The target is an aminoglycoside phosphotransferase domain-containing protein from Pseudonocardiaceae, possibly shown here as a single domain. The family is named for enzymes that inactivate aminoglycoside antibiotics by adding phosphate to them.

Target sequence: MRAALSTLLDGIPCSATPELRTSTDLPESWWQELRTSLTALAATERTHLRQADLTRRLAVFFGDRPGDTTIGQWSAAHTDLHWANLLRSDTTPHCVLLDWEGWGRAPAGYDAACLYAHSLLAPATAAQVATALGAQLHARDGLLAQLYVTTRLLMRVDQGDYPDMVIPLHRNAERALDLLAVTRR

The binder is a minibinder, a small protein of 91 residues.

Starting binder sequence: RVRFRRPSDEPLDVIDVDADVKFLGDGQVEVTLFFRNGNHIEGILDVPDPDDGLTDDQLLDLKLEVLEEAGIDLSGRPEEFKVDVDDDDDR

This is the structural model for those sequences.
């Protein structure tokens, strides 16, 4: 995969780290470009995540609490969407996504789940993510994706990444589990 | 598609199980899990994206798949489960 430069030479990463540690306020035009980029992904048979892997991972981490883990809608996704892979610029409104190496089929809402999880230390920006990407983020498939993404980050915490995120990640998982339980009755 | 060999019927301790991964081509890998008691299990598995190499998440999912195919129940035990990626091959 090849990185694209915002306006060819403008743009810096939104964060030096994948997780956003300080809230940032991005203009609506930036969010619109993000949404456009995510929705323009072509259909593909390239697989990022298999149903069986998602179901197995969630059973290990959460037992039977997620209920039925069958994903209803699969779509092409970037799959590694975090703040170090997103560019911004003070001189242009461009949003540029980097590092497409993992792109492929994933649950609908997977990219939203990734970015939201990486925003948990920055509540004001996490709220912006939920506004900009919330339709997919809060649907059942998006909640299951949030659980899977949480397991991805928790595994990296054991390796020294994402300092200070253990409590926020567990809290996020508990929230998603509670929402899934309500939708089941 | 997956074959398992298990030299002993002894219960397996799944904490800190070592994994050896060998790429076979055609989107397949051979995964061998080594347990503290000297037992091992192995399987040949499909890899969702083998041309891009294996991430730690992919290795964990492969390890979990082998354990599940061998009949080992890991439900609700995430804190006792760790990925050990001691092999030299990142692809």
């Amino acid at each position: 995969m090849r990185a694209a430069l915002s306006t060819l030479l403008d743009g810096i990463p939104c964060s030096a780290t994948p997780e956003l540690r300080t809230s940032t306020d991005l203009p609506e035009s930036w969010w619109q470009e993000l949404r456009t980029s995510l929705t323009a992904l072509a259909a593909t048979e390239r697989t990022h995540l298999r149903q069986a892997d998602l179901t197995r991972r969630l059973a290990v981490f959460f037992g039977d609490r997620p209920g039925d883990t069958t994903i209803g809608q699969w779509s092409a996704a970037h799959t590694d969407l975090h703040w170090a892979n997103l560019l911004r610029s003070d001189t242009t409104p461009h949003c540029v996504l980097l590092d497409w190496e993992g792109w492929g089929r994933a649950p609908a809402g997977y990219d939203a789940a990734c970015l939201y999880a990486h925003s948990l230390l920055a509540p004001a920006t996490a709220a912006q993510v939920a506004t900009a990407l919330g339709a997919q983020l809060h649907a059942r498939d998006g909640l299951l994706a949030q659980l899977y993404v949480t397991t991805r980050l928790l595994m990296r915490v054991d390796q020294g990444d994402y300092p200070d995120m253990v409590i926020p990640l567990h809290r996020n998982a508990e929230r998603a589990l509670d929402l899934l339980a309500v939708t089941r009755r | 598609r997956v074959r398992f060999r298990r030299p002993s019927d002894e219960p397996l301790d799944v904490i800190d199980v070592d994994a050896d991964v060998k790429f076979l081509g055609d989107g397949q890998v051979e995964v061998t899990l080594f347990f503290r008691n000297g037992n091992h299990i192995e399987g040949i598995l499909d890899v969702p994206d083998p041309d891009d190499g294996l991430t730690d998440d992919q290795l964990l999912d492969l390890k979990l798949e082998v354990l599940e195919e061998a009949g080992i129940d890991l439900s609700g035990r995430p804190e006792e489960f760790k990925v050990d990626v001691d092999d030299d091959d990142d692809r």

The site on the target combines a loop (R46 to R50), a helix running through D53, R56, R57, V60 and F61, a second helix with Y148, R152 and M155, and a loop around W103. It is rich in arginine, so it carries a lot of positive charge, but it also has a greasy side made by A59, V60, F61 and M155.

The starting binder meets this site with its first helix and the loops on either side. Acids on the helix face the target's arginines, while L60, L64 and P78 cover greasier ground. All structures and binding effects here are computed, not measured, and may be wrong. Each design below is compared with the best design so far.

## L64F + E65Q + E68Y

Real talk, is L64F + E65Q + E68Y bad news for binding? Yes, binding is predicted to suffer. All three positions are on the binder's first helix. Before the change, L64 packs against the target's R56 and V60, E65 forms a salt bridge with R50, and E68 forms one with R56. With the mutations, the model no longer settles on a reliable placement. Two negative charges facing arginines are gone, which probably hurts, but the three changes can't be separated. The starting design stays the best.

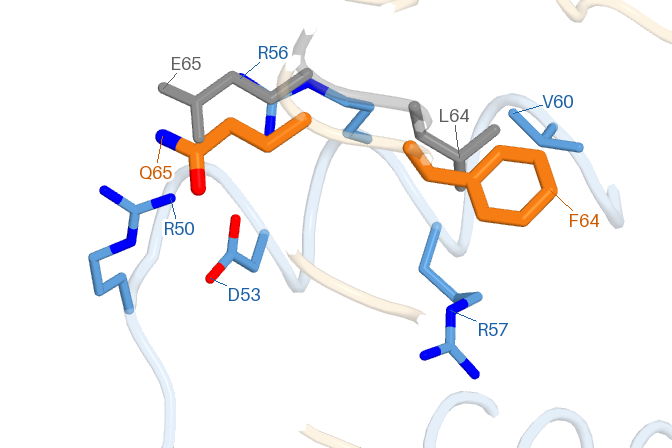
L64F and E65Q, laid onto the earlier design's pose, near target residues R50, D53, R56, R57 and V60; the old side chains are gray, the new ones orange and the target's residues blue. In every panel, a dashed line is a polar contact in that particular model; only those that persist from model to model count as bonds in the text.

## D52R + L59Q + E68D

Any predicted binding penalty from D52R + L59Q + E68D? None; it's a bonus. D52 sits in the loop before the helix, in a salt bridge with the target's R46. R52 gives that up and sits near a like charge, yet it packs against R46, and its side chain hydrogen-bonds to the backbone of T47 and W103. On the helix, residue 59 has no steady target contact before or after, and D68 keeps the salt bridge with R56. Nearby, Q58 gains a hydrogen bond to the backbone of H48, while D56 loses one to Q159. The new hydrogen bonds may outweigh the lost charge pair, though the gain belongs to the trio. All three mutations carry forward.

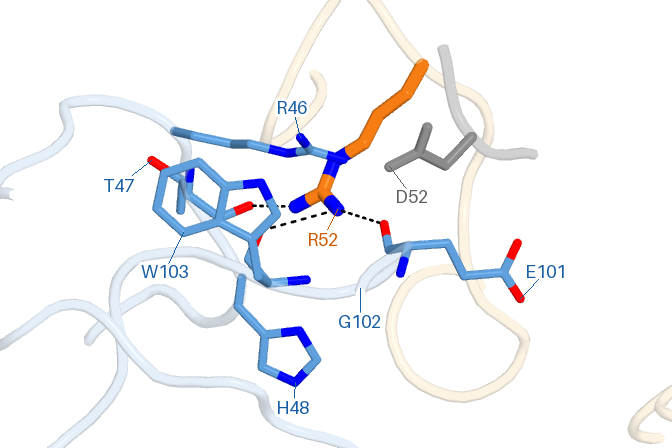
D52R near target residues R46, T47, H48, E101, G102 and W103.

## S75W

Had the designers chosen S75W, would the binder have held onto the target more firmly? No, far less firmly, by prediction. S75 is in the loop after the helix, only lightly touching the target's A59 and V60. With tryptophan there, the predicted complex has no dependable arrangement. The likely reason is size: a small side chain gives way to a very bulky one. The best design so far keeps S75.

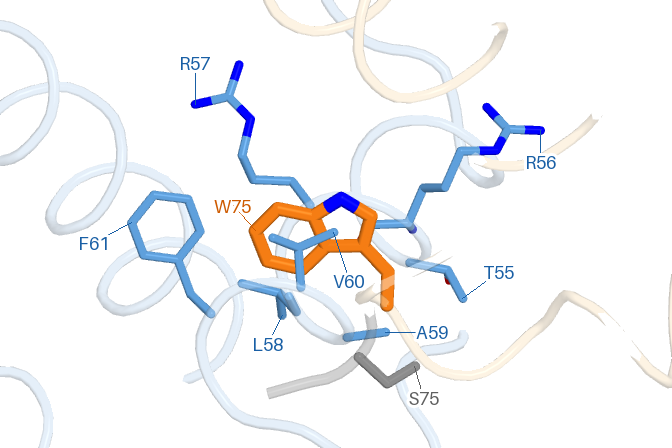
S75W, laid onto the earlier design's pose, near target residues T55, R56, R57, L58, A59, V60 and F61.

## L60A

Is the L60A variant a poorer binder of the target than the best design so far? Yes, a poorer binder, according to the model. L60, on the first helix, packs against the target's R57 and M155; A60 makes only slight contact with either. F81 now packs against M155, but R52 loses its hydrogen bond to the backbone of W103, and D57 loses its salt bridge with R57. Alanine is probably just too small to cover this patch. L60 stays.

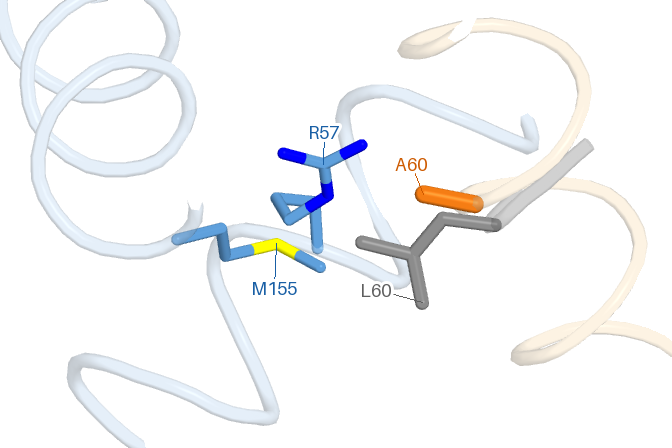
L60A near target residues R57 and M155.

## S75T

Real talk, is S75T bad news for binding? No, good news: predicted binding rises. This is the same loop position as in S75W, but threonine is only slightly larger than serine. T75 keeps the light touch on the target's A59 and V60 and adds one on G63. That small increase in contact may help, though it is a modest change to account for the gain. T75 joins the best design so far.

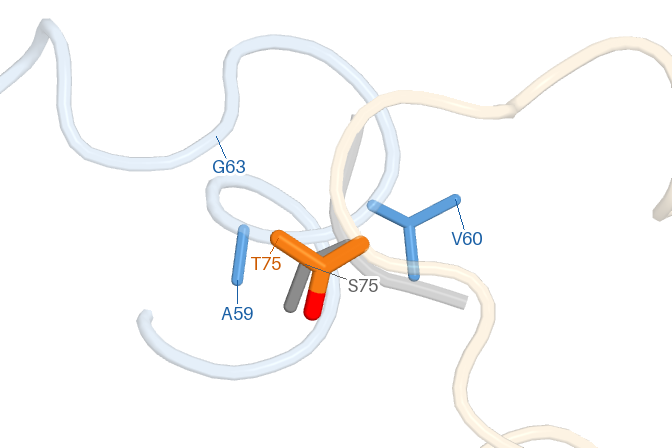
S75T near target residues A59, V60 and G63.

## F81H

Any predicted penalty to binding from F81H? Yes, and a large one. F81 is in the loop after the helix, where it packs against the target's M155. With histidine, the model can't place the binder with confidence. Histidine is smaller and more polar than phenylalanine, so it is probably a weaker partner for a greasy methionine. F81 stays.

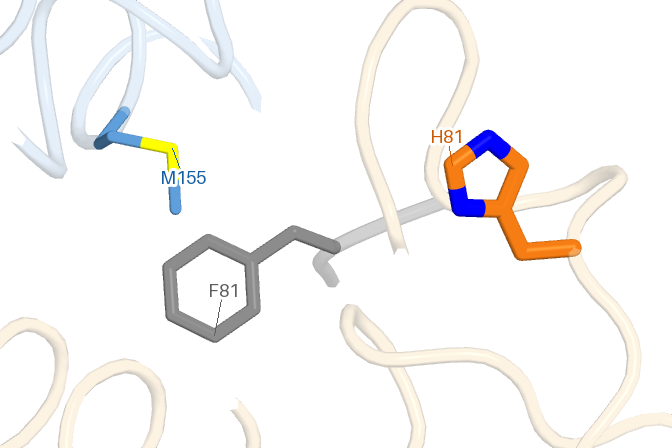
F81H, laid onto the earlier design's pose, near target residue M155.

## L74V

Had the designers chosen L74V, would the binder have held onto the target more firmly? No, much less firmly, the model expects. L74, another loop residue, packs against the target's V60. V74 is still greasy but shorter, and its contact with V60 shrinks to a light touch. Lost packing is the likely reason, though the drop is large for so small a trim. L74 stays.

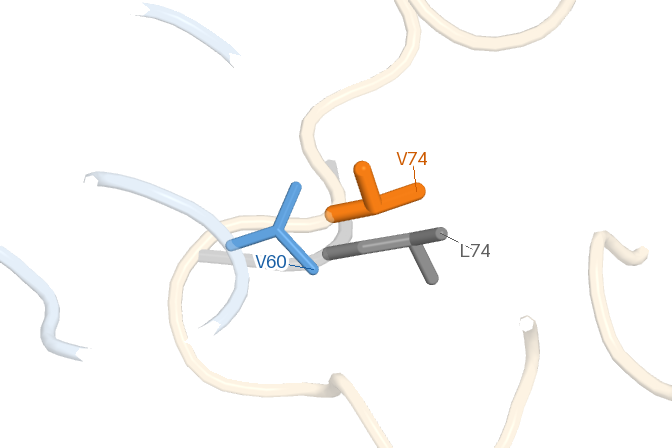
L74V near target residue V60.

## D49W + D61K + E65Y

Is the D49W + D61K + E65Y variant a poorer binder of the target than the best design so far? Yes, a far poorer one, by prediction. D49, in the loop before the helix, lightly touches the target's R46 and T47. On the helix, D61 forms a salt bridge with R57 and a hydrogen bond to Y148, and E65 forms a salt bridge with R50. The variant has no trustworthy predicted pose. Three acids leave an arginine-rich site, which is probably costly, but no single mutation can be blamed. All three acids stay.

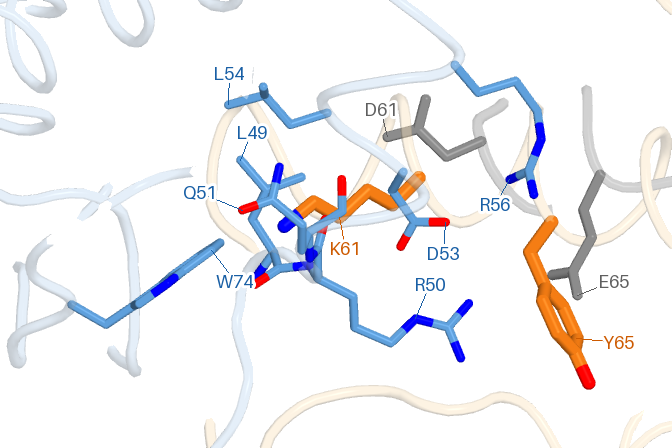
D61K and E65Y, laid onto the earlier design's pose, near target residues L49, R50, Q51, D53, L54, R56 and W74.

## P48G + D57E + P78E

Real talk, is P48G + D57E + P78E bad news for binding? Yes, predicted binding suffers badly. P48, in the loop before the helix, packs against the target's T47 and R50. D57, on the helix, has salt bridges with R57 and R152, and P78, in the later loop, packs against V60 and F61. None of these contacts can be counted on in the variant. P78E puts a charge against a greasy patch, a plausible problem, but the trio doesn't show which change matters most. The best design so far is unchanged.

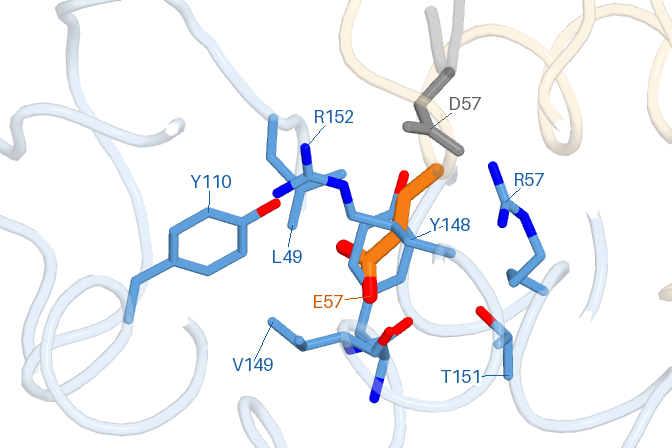
D57E, laid onto the earlier design's pose, near target residues L49, R57, Y110, Y148, V149, T151 and R152.

## Q58M

Any binding penalty from Q58M? Yes, a heavy one is predicted. Q58 is on the first helix, and its side chain hydrogen-bonds to the backbone of the target's T47 and H48. M58 only brushes those two residues. D49 picks up a salt bridge with R46, but that doesn't rescue the design. Methionine's side chain is much less polar than glutamine's, so the lost hydrogen bonds are the likely cost. Q58 stays.

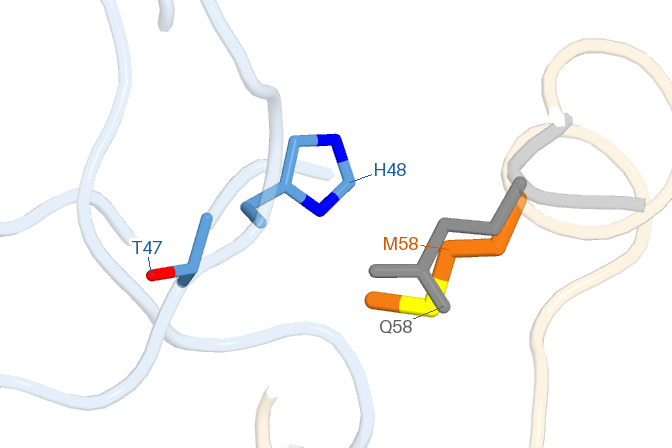
Q58M near target residues T47 and H48.

## L74F

Had the designers chosen L74F, would the binder have held onto the target more firmly? No, far less firmly, in the model's view. Here the loop residue facing the target's V60 gets bigger instead of smaller, and the predicted pose becomes unreliable. Since valine also does badly here, greasiness alone doesn't seem to be enough; leucine's size probably matters too. L74 stays.

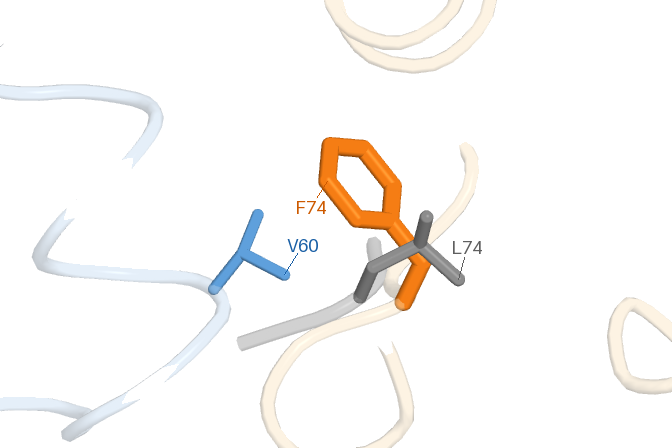
L74F near target residue V60.

## R77S

Is the R77S variant a poorer binder of the target than the best design so far? Yes, much poorer, by prediction. R77 is in the loop after the helix, joined to the target's V60 by a hydrogen bond between the two backbones. S77 keeps that bond, and no other contact is seen to change. The contacts therefore don't explain the drop. R77 stays.

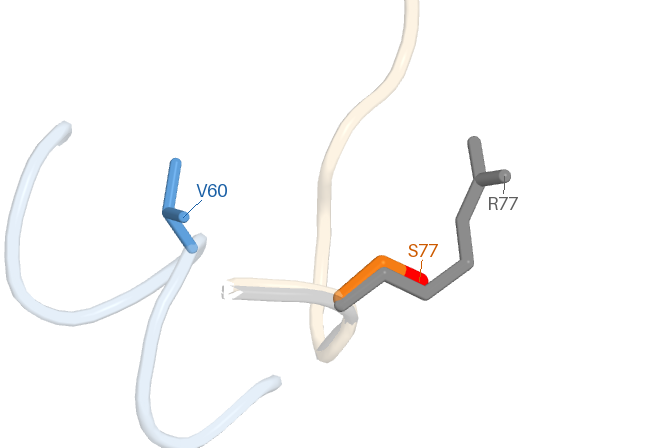
R77S near target residue V60.

## R52F

Real talk, is R52F bad news for binding? Yes, predicted binding drops sharply. R52, in the loop before the helix, packs against the target's R46 and hydrogen-bonds through its side chain to the backbone of T47, E101 and W103. F52 keeps only the packing. The binder's D46 also loses its backbone hydrogen bond to R50. Phenylalanine's side chain can't replace arginine's hydrogen bonds, which probably accounts for much of the loss. R52 stays.

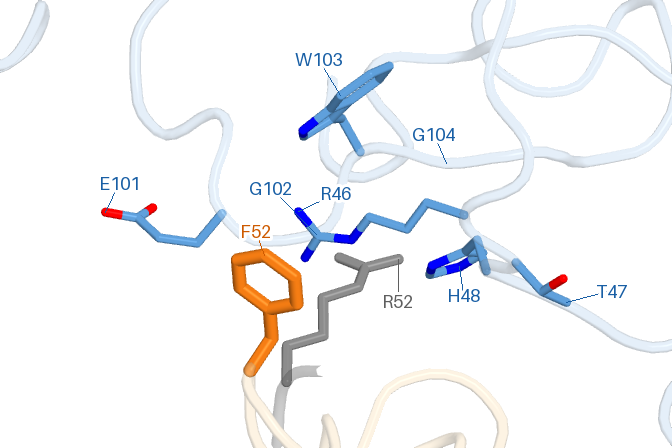
R52F near target residues R46, T47, H48, E101, G102, W103 and G104.

## R52K + D57F + D68E

Any predicted binding penalty from R52K + D57F + D68E? Yes, a severe one. R52 has the loop contacts just described, while D57 and D68, on the helix, form salt bridges with the target's arginines: D57 with R57 and R152, D68 with R56. The variant gives no firm predicted pose. D57F swaps a negative charge for a greasy ring among arginines, a likely problem, but the other two changes may contribute. None is kept.

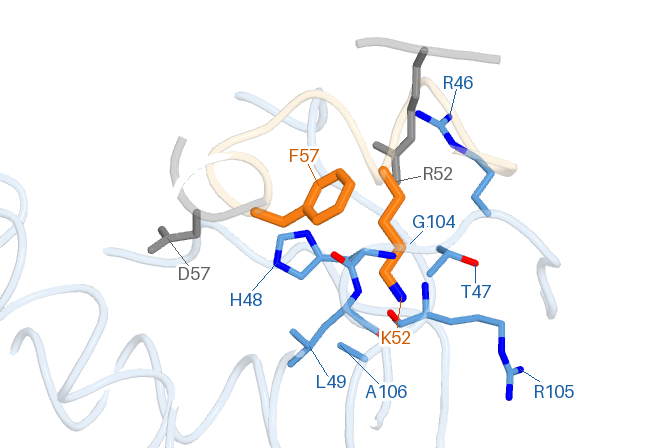
R52K and D57F, laid onto the earlier design's pose, near target residues R46, T47, H48, L49, G104, R105 and A106.

## E80K

Had the designers chosen E80K, would the binder have held onto the target more firmly? Yes, more firmly, by prediction. Residue 80 is in the loop after the helix and has no steady target contact, whether glutamate or lysine. The one contact change seen is a loss: R52 no longer hydrogen-bonds to the backbone of the target's T47. So the contacts don't explain the gain. K80 joins the best design so far.

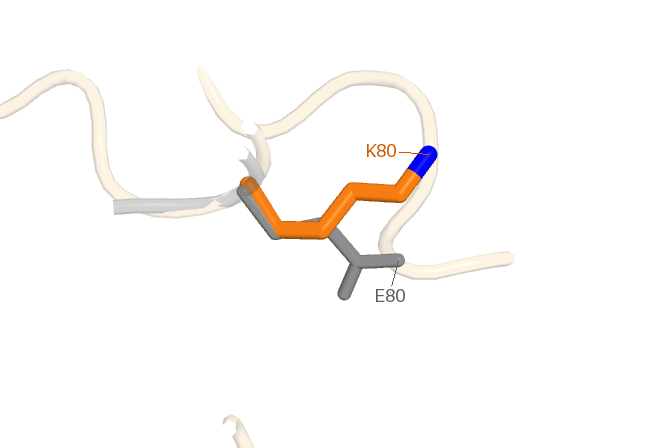
E80K, with no target residue close enough to be drawn.

## R52D + E65R + T75S

Is the R52D + E65R + T75S variant a poorer binder of the target than the best design so far? Yes, a far poorer binder, the model predicts. In the loops, positions 52 and 75 return to their starting residues, giving up R52's hydrogen bonds to the backbone of E101 and W103 and T75's light contacts. On the helix, E65R replaces the partner of the target's R50 with another positive charge, which probably repels it. The pose is no longer dependable, and the three effects can't be separated. The best design so far stands.

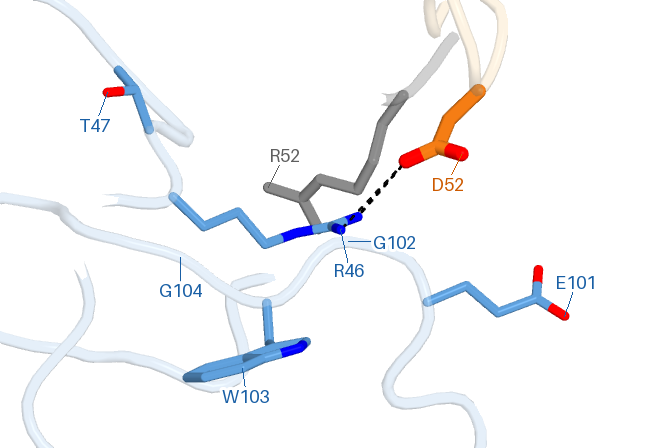
R52D near target residues R46, T47, E101, G102, W103 and G104.

## What this target wants from a binder

The overall best design carries D52R, L59Q, E68D, S75T and E80K, and is predicted to bind far better than the start.

Final binder sequence: RVRFRRPSDEPLDVIDVDADVKFLGDGQVEVTLFFRNGNHIEGILDVPDPDRGLTDDQQLDLKLEVLDEAGIDLTGRPEKFKVDVDDDDDR

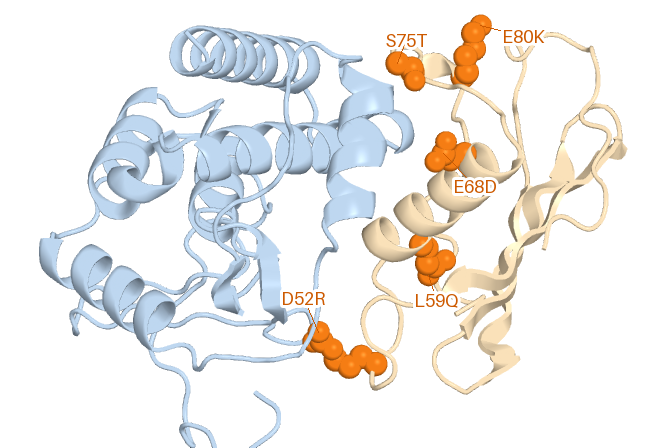
The whole final complex, with the target in pale blue, the binder in pale orange and the side chains that differ from the start as orange spheres.

The predictions favor a binder helix that shows acids to the target's arginines. D57, D61, E65 and D68 all form salt bridges there. Replacing these acids goes badly in every design except E68D, which keeps the charge, but always alongside other mutations, so the cost of each one is uncertain.

Next to the acids, the predictions favor greasy side chains of the right size. L60 and F81 cover M155, and L74 covers V60; trimming L60, making F81 more polar, or resizing L74 either way is each predicted to hurt on its own. L64 and P78 seem to play similar roles, though they were changed only in groups. At position 75, a small side chain looks best: threonine beats serine, and tryptophan fares far worse.

In the loop before the helix and at the helix's start, side chains that hydrogen-bond to the target's backbone are favored. R52 and Q58 do this, and swapping either for a greasy residue is costly in the model.

Finally, contacts aren't the whole story. R77 and K80 both matter in the predictions for reasons the contacts don't show. What to avoid, then, is losing acids near the arginines, putting bulk at position 75, or assuming that a residue with few visible contacts is free to change.